User: The target is a UPF0033 domain-containing protein from the Terrabacteria group, possibly just one domain of it.

Target: MVVELDLRGSICPGPTVETLAVLKALPPGGRLTVITDYPPARQTIPRLVEQRRCSWRITEDDGKTFHMEIVKGG

Starting minibinder, 87 residues: NNLLAQGGEVRITMEMFFAYQPNAMDYALDALRELIEEGSLAELRAYRRLLRRMLRTVPLTPRQAATARRLIRRAEERIAEKERAMQ

Folding the sequences together gives this model.
């Protein structure tokens, strides 16, 4: 199951709060794709998910909007 | 239908996901509880603003509203600590 979280147009604190809320609701091994055009999210979301034993990678990036896939750890 | 369209992976929107998780607001409040213990001064001020807006605009249950008010008090405590540390 992959949850898609479209955060285009959202700014602090929305990207952080919504990403963590979904991540907390996911089962272990669950996947989340975050779509955002908020530049600080490039640093903030990786920090937040790594602190919670989750992995992340950028899957698409056109310079304005990027897609980040997050996998919930066990 | 997002559930079947994604080449071997089931994809759903956040709205659909939380329709199957009836306490979506509780997850948001629990996320804020954690973030308030980790946030910078600027982030804490943004979390406090969000919580105040939630109390004004979201039909929170009495339990959820009590939680939001506790989180505002905690954020204010941490803001004051960080402001003192800047002096």
């Amino acid at each position: 199951m992959v949850v898609e979280l479209d955060l285009r147009g959202s700014i602090c604190p929305g990207p952080t709060v919504e990403t963590l809320a979904v991540l907390k609701a996911l089962p272990p091994g669950g996947r989340l794709t975050v779509i955002t055009d908020y530049p600080p999210a490039r640093q903030t979301i990786p920090r937040l998910v790594e602190q919670r034993r989750c992995s992340w990678r950028i899957t698409e990036d056109d310079g304005k909007t990027f897609h980040m896939e997050i996998v919930k750890g066990g | 239908n997002n559930l079947l369209a994604q080449g071997g992976e089931v994809r759903i929107t956040m709205e659909m996901f939380f329709a199957y998780q009836p306490n979506a607001m509780d997850y948001a409040l629990d996320a804020l509880r954690e973030l308030i213990e980790e946030g910078s001064l600027a982030e804490l001020r943004a979390y406090r603003r969000l919580l105040r807006r939630m109390l004004r605009t979201v039909p929170l249950t009495p339990r959820q509203a009590a939680t939001a008010r506790r989180l505002i008090r905690r954020a204010e405590e941490r803001i004051a600590e960080k402001e003192r540390a800047m002096q």

Where do they meet?

Reply: The binder's strand pairs with the target's opening strand around V2 and E4. Its helices cover the target helix running from T16 to A25, with acidic side chains reaching target K24, R47 and R52. All structures and outcomes here are computed predictions, not measurements.

User: The first round is E34L, in the binder's second helix. Does it compromise binding?

Reply: E34 forms salt bridges with target K24 and R52. Predicted binding is severely compromised by the change, and no reliable pose emerges. Leucine cannot pair with those positive charges, the likely cause. The starting design remains the current lead.

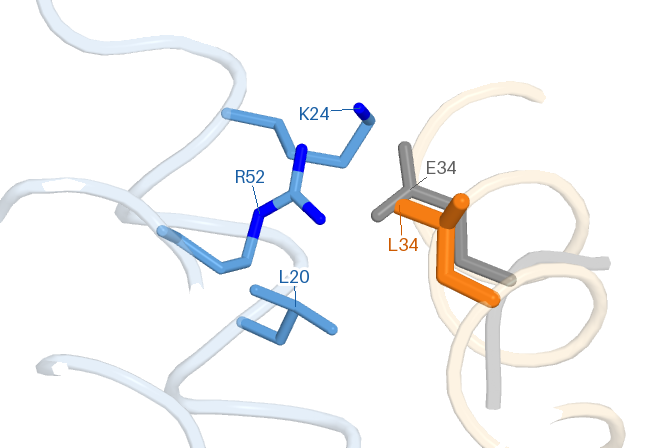
E34L beside target L20, K24 and R52, with the old side chain gray, the new one orange and target residues blue. These views use one predicted model apiece and draw its polar contacts as dashes; only those that persist from model to model count as bonds in the text.

User: Rate E9A with L50P: helps, hurts or neutral?

Reply: Loop residue E9 touches target V2 near the like-charged target E69, while L50, in the third helix, rests on target P13 and V17. The pair is predicted to help and becomes the current lead. A9 keeps V2, and P50 grazes target C12 and P13. The pose shifts, bringing binder L4 onto target V3 and A25 and giving binder G8 a backbone hydrogen bond to V2. Relieved repulsion may contribute, but neither change is isolated.

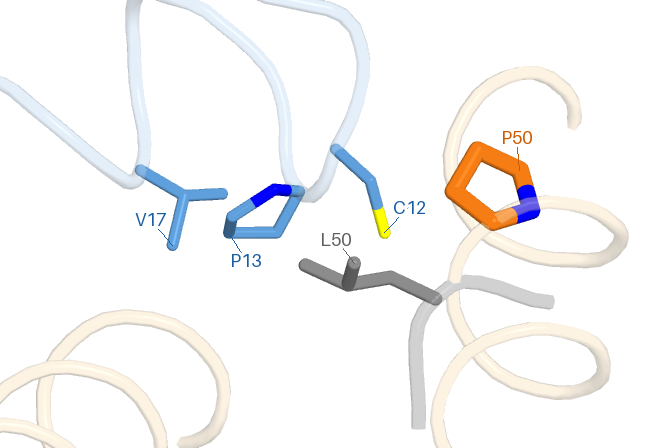
L50P with target C12, P13 and V17.

User: How do A9S and R11S affect affinity?

Reply: A9 touches target V2, and strand residue R11 makes a salt bridge with target E4. Predicted affinity is about the same, so neither is kept. S9 only brushes V2, while S11 hydrogen-bonds to E4, perhaps compensating for the lost bridge.

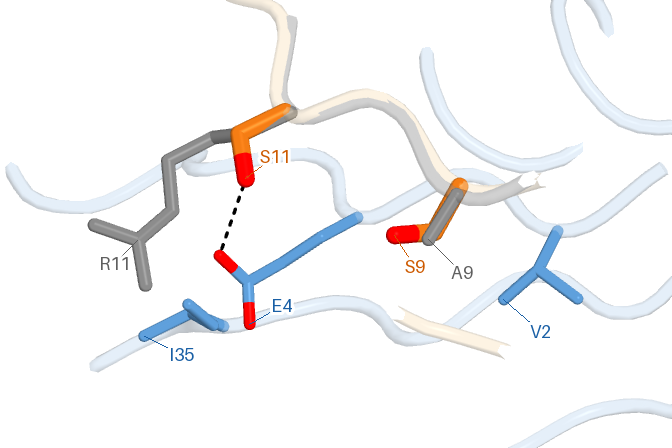
R11S and A9S with target V2, E4 and I35.

User: Should I12M with P50L bind worse than the current lead?

Reply: Strand residue I12 lies against target V3 and L5, its backbone bonded to target E4 and D6; P50 skims target C12 and P13. Yes, the variant is expected to bind worse. L50 reaches target P13 and V17, but M12 pairs with target V2 and E4, and binder L4 loses packing. The slipped strand pairing may be the cost.

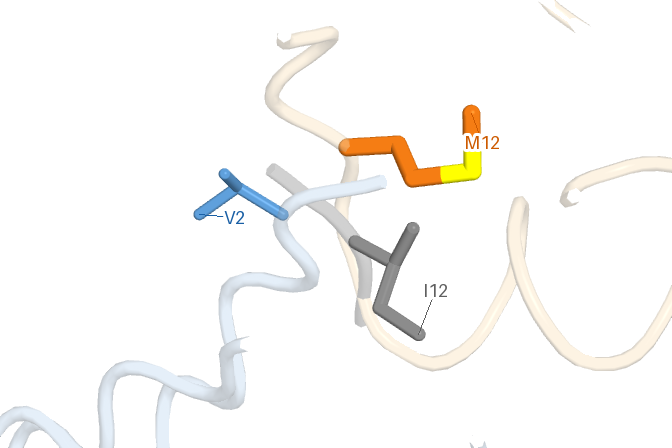
I12M near target V2, with the old binder laid onto the new pose.

User: Does L4F improve binding, or is it a liability?

Reply: Loop residue L4 contacts target M1, V3 and A25. The change is predicted to be neutral and is set aside. Phenylalanine keeps those neighbors and adds target L26, apparently for little benefit here.

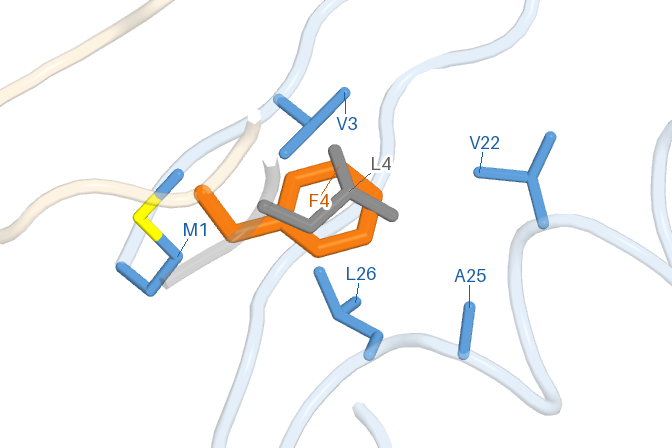
L4F with target M1, V3, V22, A25 and L26.

User: With L35W and R53Y, would the binder hold on more firmly?

Reply: L35, in the second helix, meets target T16, V17, L20 and L48; R53, in the third, grazes target I11. The modelled hold is about as firm as before, so the lead stands. W35 loses L20, while Y53 settles against target C12. Gains and losses may cancel.

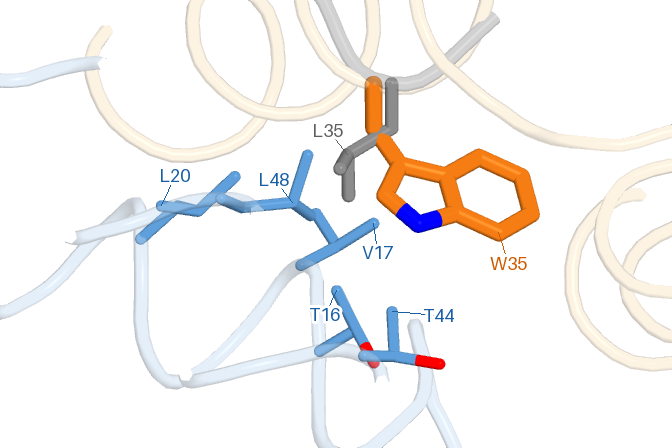
L35W with target T16, V17, L20, T44 and L48.

User: Tell me if L4V with F17Y compromises binding.

Reply: L4 touches target M1, V3 and A25, and F17, in the first helix, covers target A21, V22 and A25. Yes, predicted binding suffers greatly, with no dependable pose. Valine shortens one hydrophobic contact and tyrosine brings a hydroxyl to another; either could be responsible.

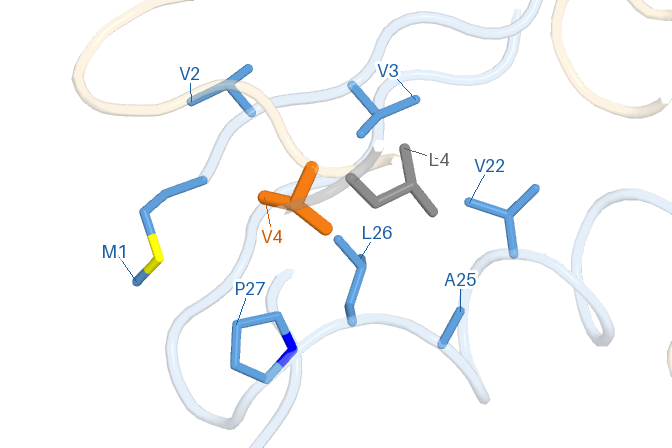
L4V with target M1, V3, A25 and their neighbors.

User: How would you rate I12A with Y47L?

Reply: I12 sits against target V3 and L5, and Y47, in the third helix, against target V17. The pair hurts badly in the prediction. A12 retains only backbone pairing with target E4, while L47 moves to target C12 and P13. Alanine is plausibly too small to anchor the strand, though Y47L may share the blame.

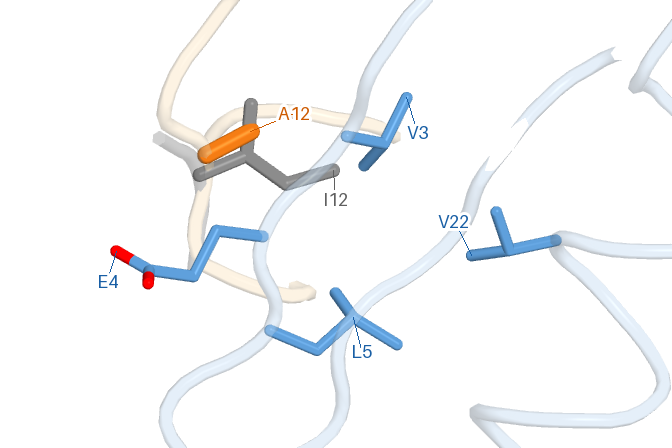
I12A with target V3, E4, L5 and V22.

User: Evaluate the effect of L4F with Y47M on affinity.

Reply: Again L4 starts on target M1, V3 and A25, and Y47 on target V17. Computed affinity increases, and both changes join the current lead. F4 adds target L26, and M47 has no stable contact, but binder A31, E34 and E38 gain contacts with target V17, R52 and R47, respectively. Since L4F alone is neutral, Y47M makes the difference, at least alongside F4, perhaps by letting the helices resettle.

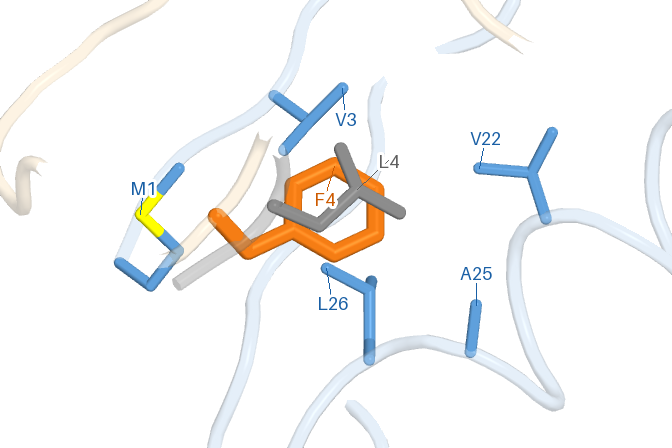
L4F with target M1, V3, V22, A25 and L26.

User: Should E34D with E43T bind worse than this lead?

Reply: E34 bridges target K24 and R52; E43, in the third helix, hydrogen-bonds to target T44 and bridges target R47. Yes, worse binding is predicted. D34 preserves its salt bridges, but T43 merely brushes T44. Losing the R47 pairing is a plausible cause, though the shorter aspartate may also matter.

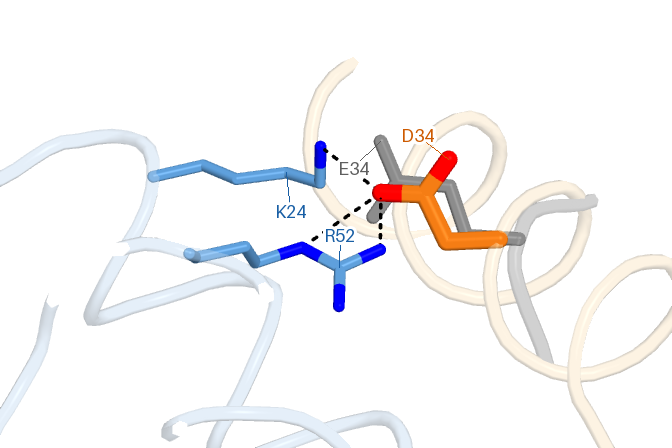
E34D with target K24 and R52.

User: Is R11I with A28K an improvement or a liability?

Reply: R11 pairs with target E4, while A28, in the second helix, lightly touches target V17 and A21. Together the changes are a predicted liability. K28 gains a salt bridge to target E18, but I11 loses the one to E4, and the pose shifts, pulling binder F4 off its patch. The new bridge seemingly cannot repay those losses.

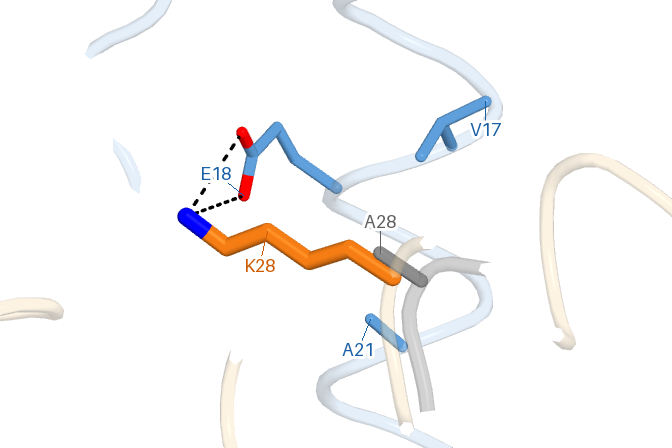
A28K with target V17, E18 and A21.

User: Would E38Q with R53Q give a firmer hold?

Reply: E38, in the second helix, bridges target R52 and has a backbone hydrogen bond with target R47; R53 skims target I11 and C12. No, the expected hold is weaker. Q38 keeps R47 and gains target L48 and Q51 but loses the bridge, and Q53 finds no steady partner. The charge at 38 may be worth more than the added contacts.

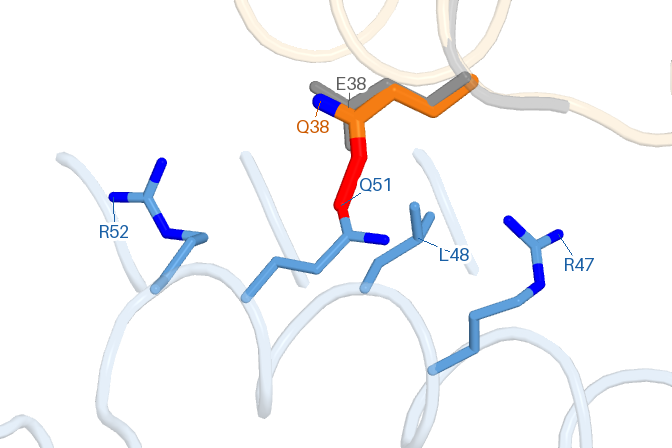
E38Q with target R47, L48, Q51 and R52.

User: Does T13N compromise binding?

Reply: Loop residue T13 only grazes target L5 and D6. No, predicted binding is intact, and the lead is unchanged. Asparagine touches them just as lightly, suggesting a peripheral position.

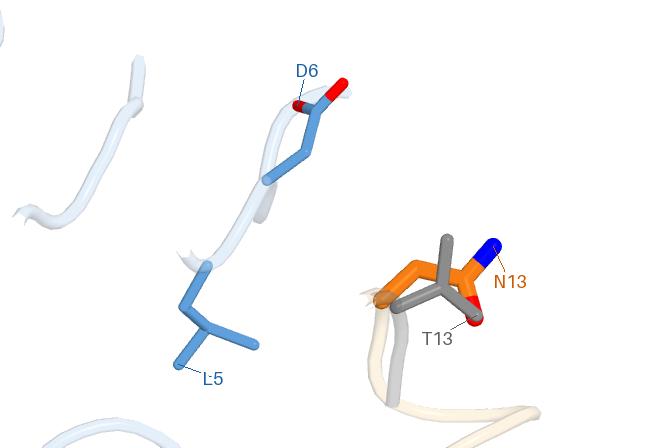
T13N with target L5 and D6.

User: Rate the round combining I12L and E43Q.

Reply: I12 contacts target V3 and L5, and E43 engages target T44 and R47. The combination hurts modelled binding. L12 keeps its backbone pairing and V3 but misses L5, while Q43 has no lasting contact. Altered branching, lost charge or both could explain it.

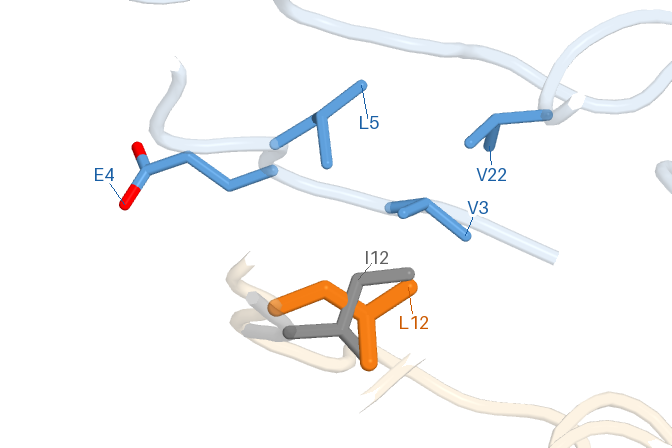
I12L with target V3, E4, L5 and V22.

User: What does P50L alone do to affinity?

Reply: P50 scarcely reaches target I11, C12 and P13. Predicted affinity increases with the change, making this the current lead. L50 rests against P13, and binder L35 regains target V17. Leucine probably suits this helix better than proline. That hints that E9A drives the earlier gain and I12M the earlier loss, although the backgrounds differ.

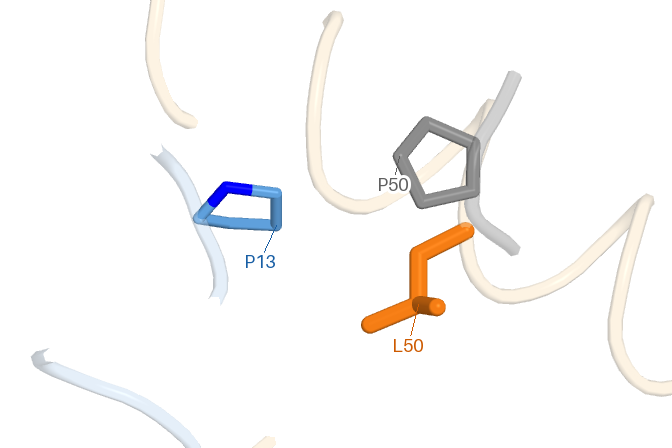
P50L near target P13, with the old binder laid onto the new pose.

User: Should Q21M with E34V bind worse than the current lead?

Reply: Loop residue Q21 touches target A25, and E34 bridges target K24 and R52. Yes, it is predicted to bind far worse. M21 still touches A25, whereas V34 trades the bridges for contact with target L20, so the lost charge is the likelier cause.

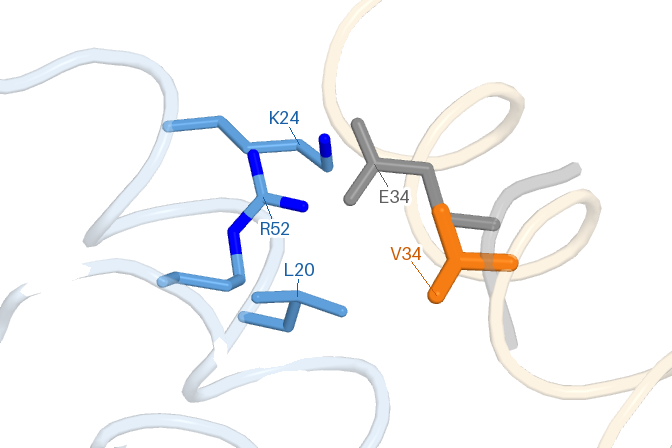
E34V with target L20, K24 and R52.

User: Does Q21R with E34M improve binding, or is it a liability?

Reply: Q21 again starts on target A25, and E34 on target K24 and R52. The pair is a large predicted liability, yielding no trustworthy pose. Methionine's lack of charge fits the other uncharged replacements at 34, though R21 may contribute.

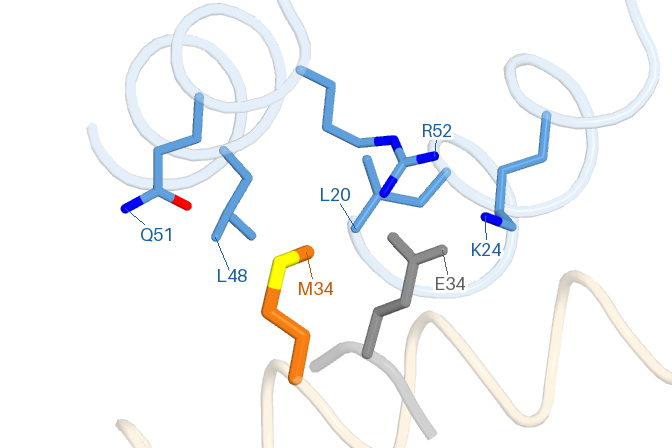
E34M with target L20, K24, L48, Q51 and R52.

User: Which design is best overall?

Reply: The one carrying L4F, E9A and Y47M, with L50 restored. It is predicted to bind far better than the start, with a confidently modelled interface.

Final design: NNLFAQGGAVRITMEMFFAYQPNAMDYALDALRELIEEGSLAELRAMRRLLRRMLRTVPLTPRQAATARRLIRRAEERIAEKERAMQ

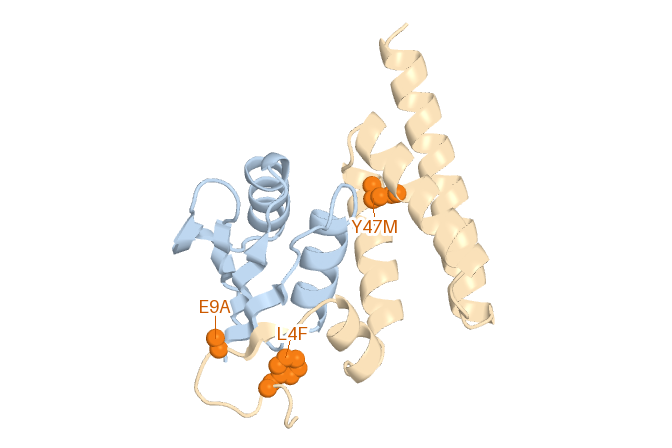
The final complex, with the target pale blue, the binder pale orange and side chains that differ from the start as orange spheres.

User: What does this target want from a binder?

Reply: The predictions favor acidic side chains facing its basic ones: most clearly binder E34 against target K24 and R52, and probably binder E38 and E43 against target R52 and R47. They also favor a paired strand, with isoleucine at binder position 12 covering target V3 and L5.

Binder F4, F17, L35 and L50 supply hydrophobic packing. In the final setting, leucine is preferred to proline at 50, and alongside F4, methionine is preferred to tyrosine at 47. Binder M14 and Y27 also line the interface but are untested.

Above all, the predictions argue against a hydrophobic residue at 34. On the weaker evidence of paired changes, they also discourage neutralizing 38 or 43, replacing I12, and combining a smaller residue at 4 with tyrosine at 17.